Mutating a nanobody against a CMP/dCMP-type deaminase domain

Our target is a CMP/dCMP-type deaminase domain-containing protein from Candidatus Buchananbacteria.

Target sequence: MKKREKTEHPSWEETFMQLAVDSSLRSHCEYVCVGAVIANAEKGHEMVLTTGYNGPPRSIAHCDEVGCSRRDQKGSKIPGRLCVGAHAEINSIANAAKAGIIIDGGALFVTLSPCFECAKHIINSGIKEVVYLRLYSDIFPDKKKEEEMAIELLRQAGRNCRLFKGKVRFETKPE

Starting nanobody, numbered sequentially along the chain: EVQLVESGGGVVQPGGSLRLSCVASRILVSRAIMAWYRQTPGNQRDWLATIFRNGRTDYADSVKGRFTVSRDNAKNTVYLQMNSLRPEDTALYYCRDSWRGYWGQGTLVTVSS

Predicted complex (target, then binder):
């Protein structure tokens, strides 16, 4: 008799990262869309805790409707202007706080490696592991030093910070 | 499978111009972050230019003012217009989907007298 063929399933890490990729599709940012998932990744207890994506705070107009806050109507940078968008990592933490969801000991799956400021909040929220799909410098090559500082801060605080090695699917055209 | 295919490379004299093309399959360049890189033997690939989803562009200082990245969404193609070429621009030029991490095969540009 032929052996039964097993259906291949994505791993939990692949599932969590895929959800982060899908969450990023909600972003209205004109440059990069970032998604985040905070999960309980403990074997036997795997579940999504909260999600997030980058964008302006709630009740603030979307960047693709009114233009980037850092740029004028012609697209030139306005010196001294700050981005109104909150980062996916911070939004996922804030969503957990708003909903009363405990994220201490959780794992953060994020589509782009955290910036230095987000790293501080990730540490203080009790997240123990950060898995990133792409390095910040993969999108913004001139920001390699900031990227390295953020990853080093996480590791100094004893957080496991690593590149995602599994597979995710991106939206593609059919044949 | 996703493929990025560069073309348009060749031999050109200093001061000349070339336009490179990158045709994408199974992704929409209009929804992608597409970039151009180049590489000389024994060195890392150097970033040159990026075109973002909304059509905005960024350039490395070494090529700003001489190179222009653009796209034709109907042809699903990204271009690199290279003007005022110099011998140091001689390299293998790559197209990349920076978000998804795909690379093309490269197209060779030689700038020589």
């Amino acid at each position: 008799m032929k052996k039964r063929e097993k259906t291949e399933h994505p791993s939990w890490e692949e599932t969590f990262m895929q959800l982060a990729v899908d969450s990023s599709l909600r972003s209205h940012c004109e440059y990069v869309c970032v998604g985040a998932v905070i999960a309980n990744a403990e074997k036997g207890h795997e579940m999504v805790l909260t999600t997030g994506y980058n964008g302006p705070p709630r009740s603030i107009a979307h960047c693709d409707e009114v233009g980037c806050s850092r740029r004028d109507q012609k697209g030139s940078k306005i010196p001294g202007r700050l981005c109104v968008g909150a980062h996916a990592e911070i939004n996922s933490i804030a969503n957990a706080a708003k909903a009363g969801i405990i994220i201490d000991g959780g794992a953060l799956f994020v589509t782009l490696s955290p910036c230095f400021e987000c790293a501080k909040h990730i540490i203080n929220s009790g997240i123990k592991e950060v898995v990133y799909l792409r390095l910040y410098s993969d999108i913004f090559p001139d920001k390699k030093k900031e990227e390295e500082m953020a990853i080093e801060l996480l590791r100094q605080a004893g957080r496991n910070c690593r590149l995602f090695k599994g597979k995710v699917r991106f939206e593609t055209k059919p044949e | 499978e996703v493929q990025l295919v560069e073309s348009g490379g060749g031999v050109v004299q200093p001061g000349g111009s070339l336009r490179l093309s990158c045709v994408a399959s199974r992704i929409l360049v209009s929804r992608a972050i597409m970039a151009w890189y180049r590489q000389t033997p024994g060195n890392q690939r150097d970033w040159l230019a990026t075109i973002f989803r909304n059509g905005r562009t960024d350039y490395a200082d070494s090529v700003k003012g001489r190179f222009t990245v653009s796209r034709d969404n109907a042809k699903n193609t990204v271009y690199l217009q290279m003007n005022s070429l110099r011998p140091e621009d001689t390299a293998l030029y790559y197209c990349r989907d920076s978000w998804r991490g795909y690379w093309g095969q490269g197209t060779l540009v030689t700038v020589s007298s």

Every structure and outcome here is computed, so "better" and "worse" describe predictions rather than measured affinities.

We begin with two swaps, I27V in CDR1 and R96Y in CDR3. Predicted binding is reduced, so the starting design remains our reference, the best so far. Ile27 only grazes the target's Thr172, and valine grazes Lys173 instead. Tyr96, like the arginine, brushes the target's Asp138, and just reaches Arg134. Such faint contacts leave the drop unexplained.

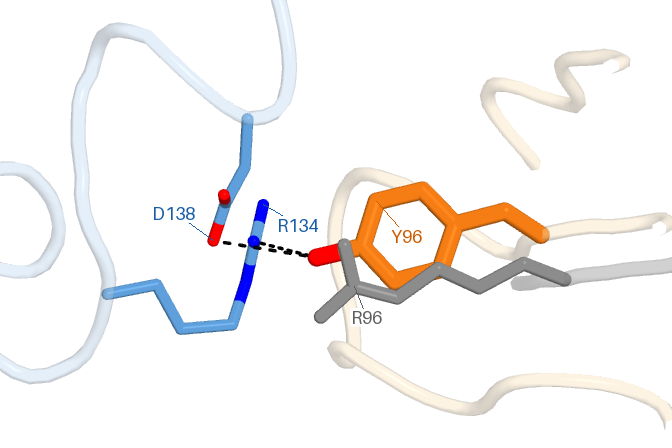
R96Y beside target Arg134 and Asp138, with the old side chain gray, the new one orange and target residues blue. Here and below, any dashes link polar atoms that lie close in one sampled model; a bond that most other predictions lack is treated as absent in the text.

The next mutant pairs F52W with N54Y in CDR2, and the predicted effect is negative. Tryptophan keeps Phe52's packing on the target's Tyr31 and Phe140 and adds Ile139. Tyr54 still lies against the target's Glu30, but without the hydrogen bond asparagine made. That loss may matter, though either swap could be responsible.

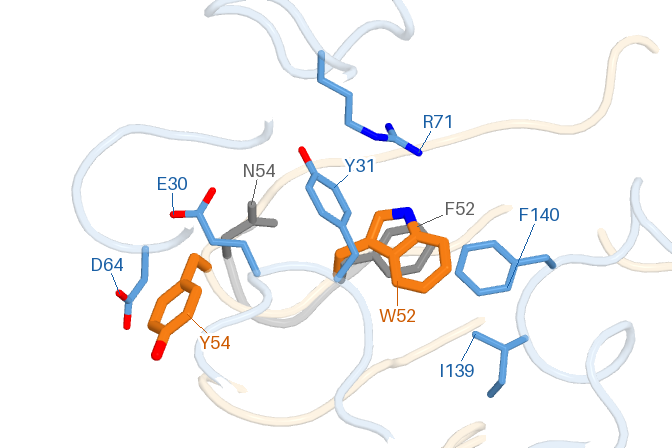
F52W and N54Y with target Glu30, Tyr31, Ile139 and Phe140.

Now take R100Y, alone in CDR3. It is predicted to diminish binding sharply. Arg100 rests on the target's Phe170 and hydrogen-bonds through its backbone to Arg134. With tyrosine, the model cannot place the nanobody reliably. Perhaps a rigid ring does not fit where the flexible arginine does.

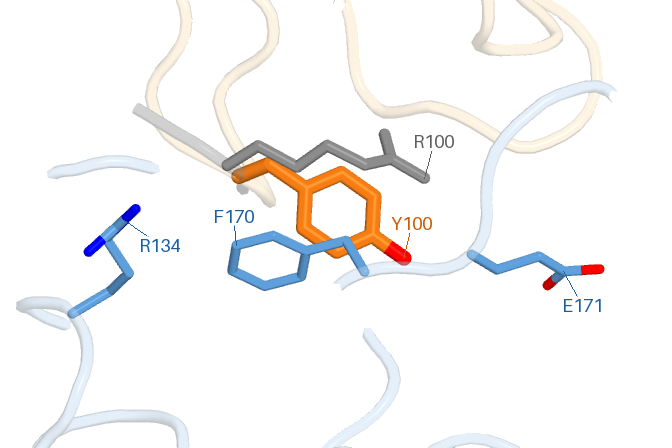
R100Y near target Arg134, Phe170 and Glu171.

With R53M in CDR2 and W99D in CDR3, the nanobody is far less likely to bind, by the model. No dependable pose emerges. Arg53 was only skimming the target, whereas Trp99 packed against its Thr111 and Phe170. Putting a small, charged residue on that largely nonpolar surface is the likelier cause, although the swaps are not separated.

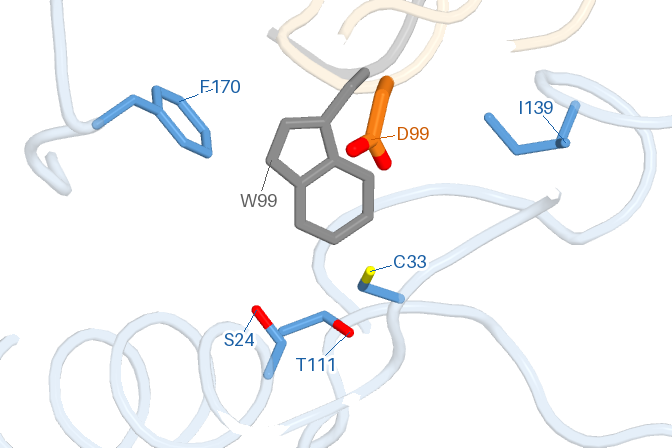
W99D with target Thr111, Ile139 and Phe170.

Staying with CDR2, we combine R53K and R56S. This is expected to enhance affinity, and the mutant becomes the reference. Lys53 settles against the target's Glu30, which arginine only brushed. Arg56 had a hydrogen bond to the backbone of the target's Gly75, but also held its positive charge close to Arg71. Serine gives up the bond and touches Arg71 without that repulsion. Both swaps plausibly suit the local charges.

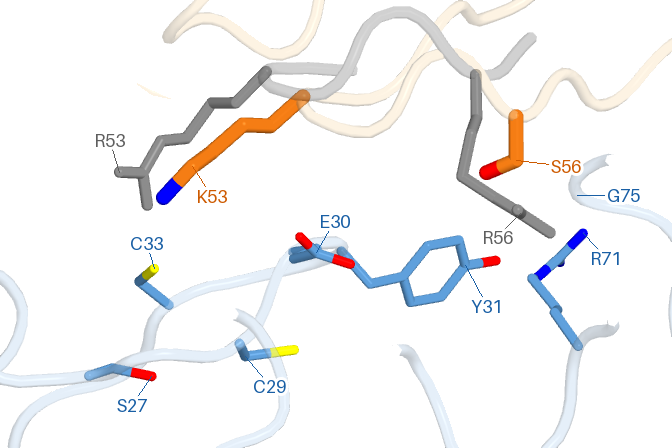
R53K and R56S with target Glu30, Arg71 and Gly75.

On this reference we try I33W in CDR1 with N54Y. Predicted binding is greatly reduced, and the pose becomes uncertain. Ile33 had been nestled against the target's Val32 and Ile139, while Asn54 shared a backbone hydrogen bond with Glu30. Two bulkier side chains may simply crowd this surface.

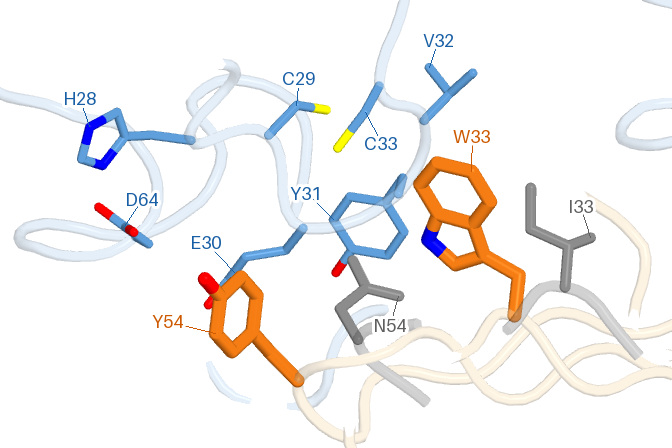
I33W and N54Y near target Glu30, Tyr31 and Val32.

What about F52M by itself? It is expected to reduce affinity. Methionine touches the same target rings, Tyr31 and Phe140, but a flexible chain probably matches them less well than a flat ring does. Elsewhere, the nanobody's Trp99 loses touch with the target's Ile139, and its Asp58 comes near the like-charged Asp142.

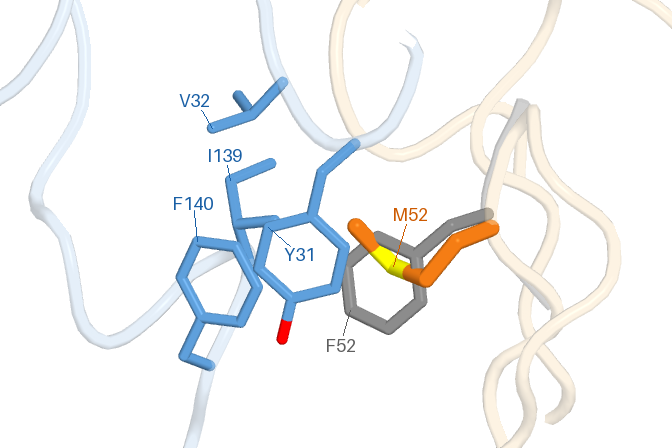
F52M with target Tyr31, Val32, Ile139 and Phe140.

Back in CDR3, we make R96H and W99F together. Predicted binding is improved, and both go into the reference. His96 makes no lasting contact, where arginine made only a faint one. Phe99 keeps the packing on the target's Thr111 and Phe170 and the backbone hydrogen bond to Arg134, while trading Ile139 for Leu133. The smaller ring may sit better here, but we cannot divide the credit.

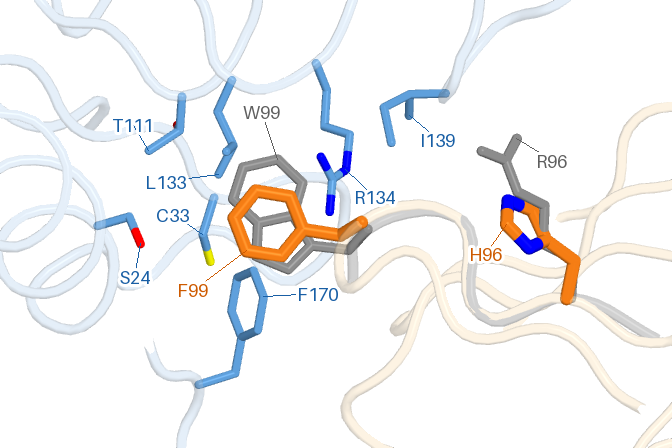
W99F and R96H with target Thr111, Leu133, Arg134, Ile139 and Phe170.

For F99K with R100T, the predicted effect is strongly negative. Thr100 still meets the target's Phe170, though its backbone bond to Arg134 is gone. Lys99 makes only glancing contacts in place of the ring's firm packing, and a charge probably suits this patch poorly. Farther away, the nanobody's Arg26 loses a hydrogen bond to the target's Lys173.

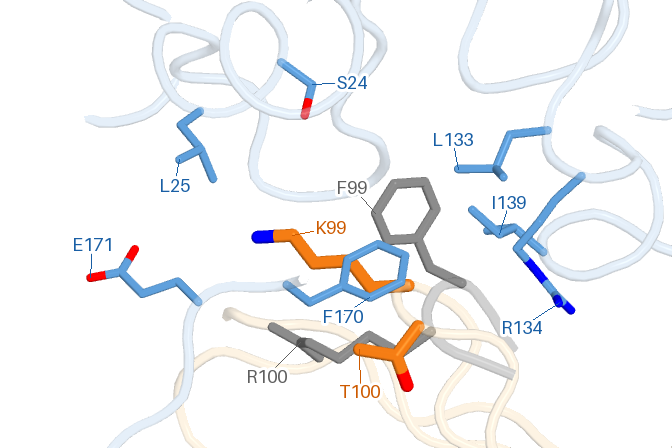
F99K and R100T with target Leu133, Arg134 and Phe170.

Next comes F52A with G101Y in CDR3, a pair predicted to diminish binding substantially. Alanine keeps contact with the target's Tyr31 but lets go of Val32 and Phe140. Tyr101 reaches much farther than glycine, packing on the target's Arg134 and hydrogen-bonding to Asp138. Those gains may be too little to replace the ring at 52.

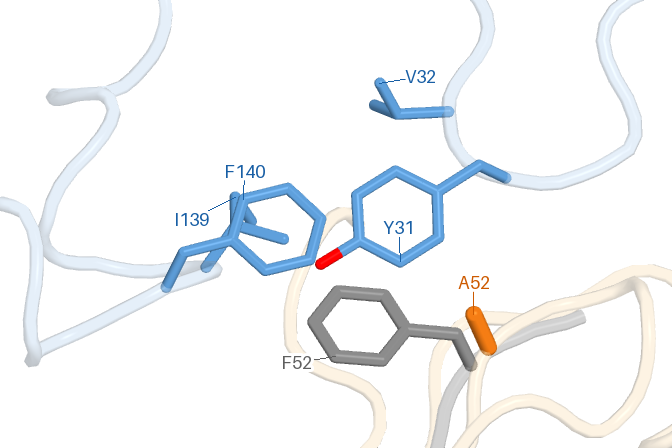
F52A with target Tyr31, Val32, Ile139 and Phe140.

If we make F52Y instead, predicted binding is essentially unchanged. Tyrosine preserves the ring's contacts with the target's Tyr31, Val32 and Phe140, and also touches Ile139 and hydrogen-bonds to its backbone. The new bond may only repay the cost of taking a hydroxyl out of water. The reference keeps phenylalanine.

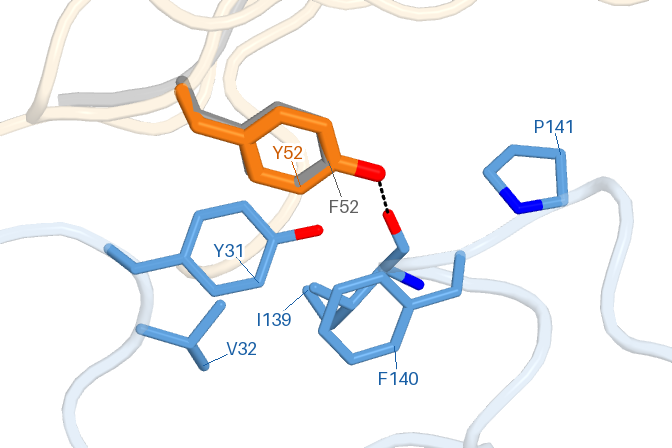
F52Y with target Tyr31, Val32, Ile139 and Phe140.

The mutant carrying F52L and F99M is much less likely to bind, by the model. Leu52 leaves the target's Tyr31, Val32 and Phe140 for Glu30. Met99 keeps the backbone bond to the target's Arg134, but packs on Cys33 rather than Thr111, Leu133 and Phe170. Both replacements are hydrophobic, which suggests that shape also matters in at least one of these places.

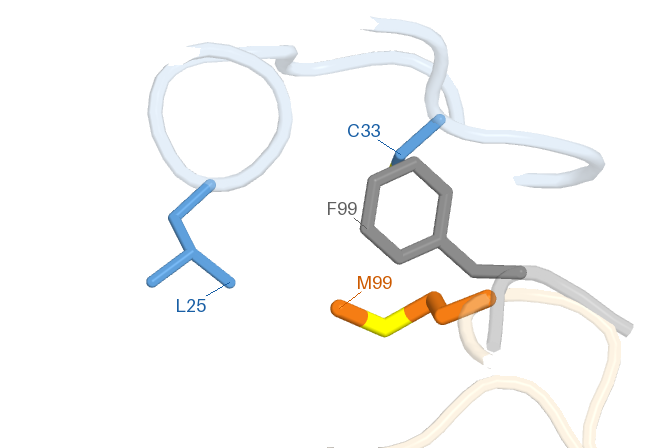
F99M near target Leu25 and Cys33, with the old binder laid onto the new pose.

Now consider G101Q on its own. It is predicted to boost binding, and we carry it into the reference. Glycine hardly reached the target's Arg134. Glutamine lies against it, and the nanobody's Phe99 now packs on that arginine too. A long, neutral, polar side chain seems well suited to this charged edge.

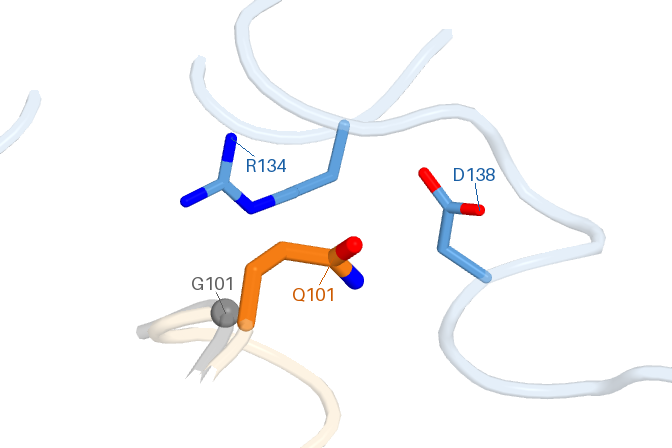
G101Q beside target Arg134 and Asp138.

With Gln101 in place, we revisit F52M. Again, predicted binding is reduced. Methionine holds the target's Tyr31 and Phe140 but loses Val32, and the nanobody's Asp58 once more approaches the target's Asp142. The preference for a ring seems to persist despite the changes in CDR3.

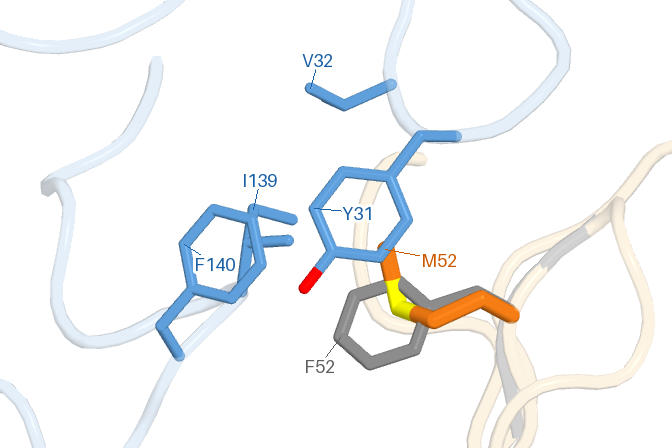
F52M with target Tyr31, Val32, Ile139 and Phe140.

Combining N54Y with F99W is expected to reduce affinity. Tyr54 loses the backbone hydrogen bond to the target's Glu30. Trp99 picks up the target's Val32, Leu112 and Ile139 but leaves Leu133 and Phe170, and the nanobody's Arg26 loses hydrogen bonds to Thr172 and Lys173. The larger residues may be nudging the whole nanobody out of position.

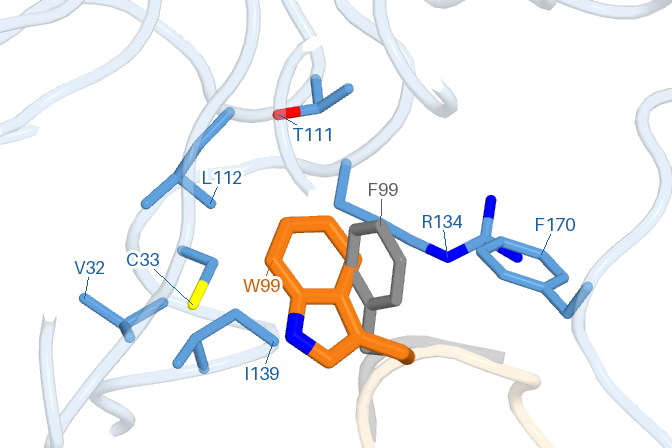
F99W with target Val32, Thr111, Leu112, Arg134, Ile139 and Phe170.

We also pair F99W with Q101E, and the predicted effect is heavily negative. Trp99 again exchanges the target's Leu133 for Leu112 and Ile139, while the nanobody's Ile33 loses its hold on Ile139. Glu101 forms a salt bridge with the target's Arg134, but sits close to the negative Asp138. That repulsion may offset the bridge, though the tryptophan could share the blame.

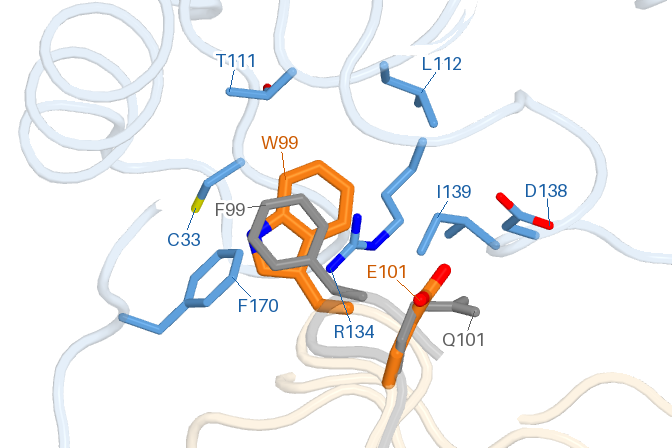
F99W and Q101E with target Leu112, Arg134, Asp138, Ile139 and Phe170.

The best design overall therefore carries R53K, R56S, R96H, W99F and G101Q. Its interface is modelled with confidence, and its predicted binding is far better than at the start.

Final nanobody sequence: EVQLVESGGGVVQPGGSLRLSCVASRILVSRAIMAWYRQTPGNQRDWLATIFKNGSTDYADSVKGRFTVSRDNAKNTVYLQMNSLRPEDTALYYCHDSFRQYWGQGTLVTVSS

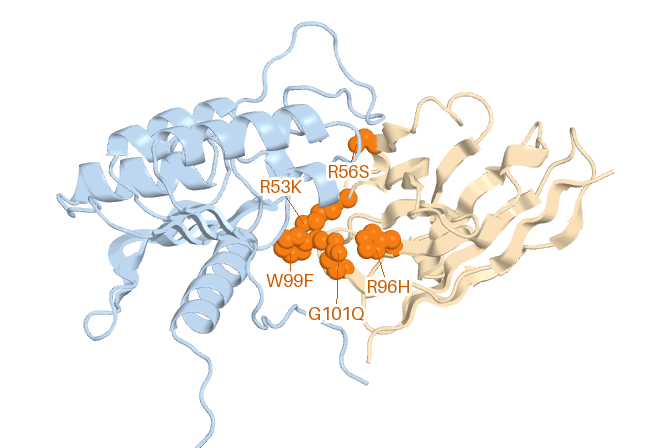
The whole final complex, with the target pale blue, the nanobody pale orange and the side chains that differ from the start as orange spheres.

So what does this target want? The predictions favor two aromatic anchors on the nanobody. Position 52 takes phenylalanine or tyrosine against the target's Tyr31, Val32 and Phe140. Position 99 does best with phenylalanine, introduced alongside His96, against the target's Thr111, Leu133, Arg134 and Phe170.

Around these anchors, they favor keeping Arg100 on the target's Phe170 and placing a neutral glutamine at 101 against Arg134. In CDR2 they favor Lys53 and Asn54 at the target's Glu30, with a small, uncharged residue at 56 near Arg71. Ile33 supplies compact hydrophobic packing on the target's Val32 and Ile139. The nanobody's Arg26 and Leu28 hold the target's tail around Lys173, and its framework Trp47 covers Pro141, although none of those three was varied.

The predictions argue against methionine at 52 and tyrosine at 100. Less directly, since these came in paired swaps, they disfavor charged or non-aromatic residues at 99, bulky rings at 33 and 54, and like charges facing the target's Arg71 or Asp138.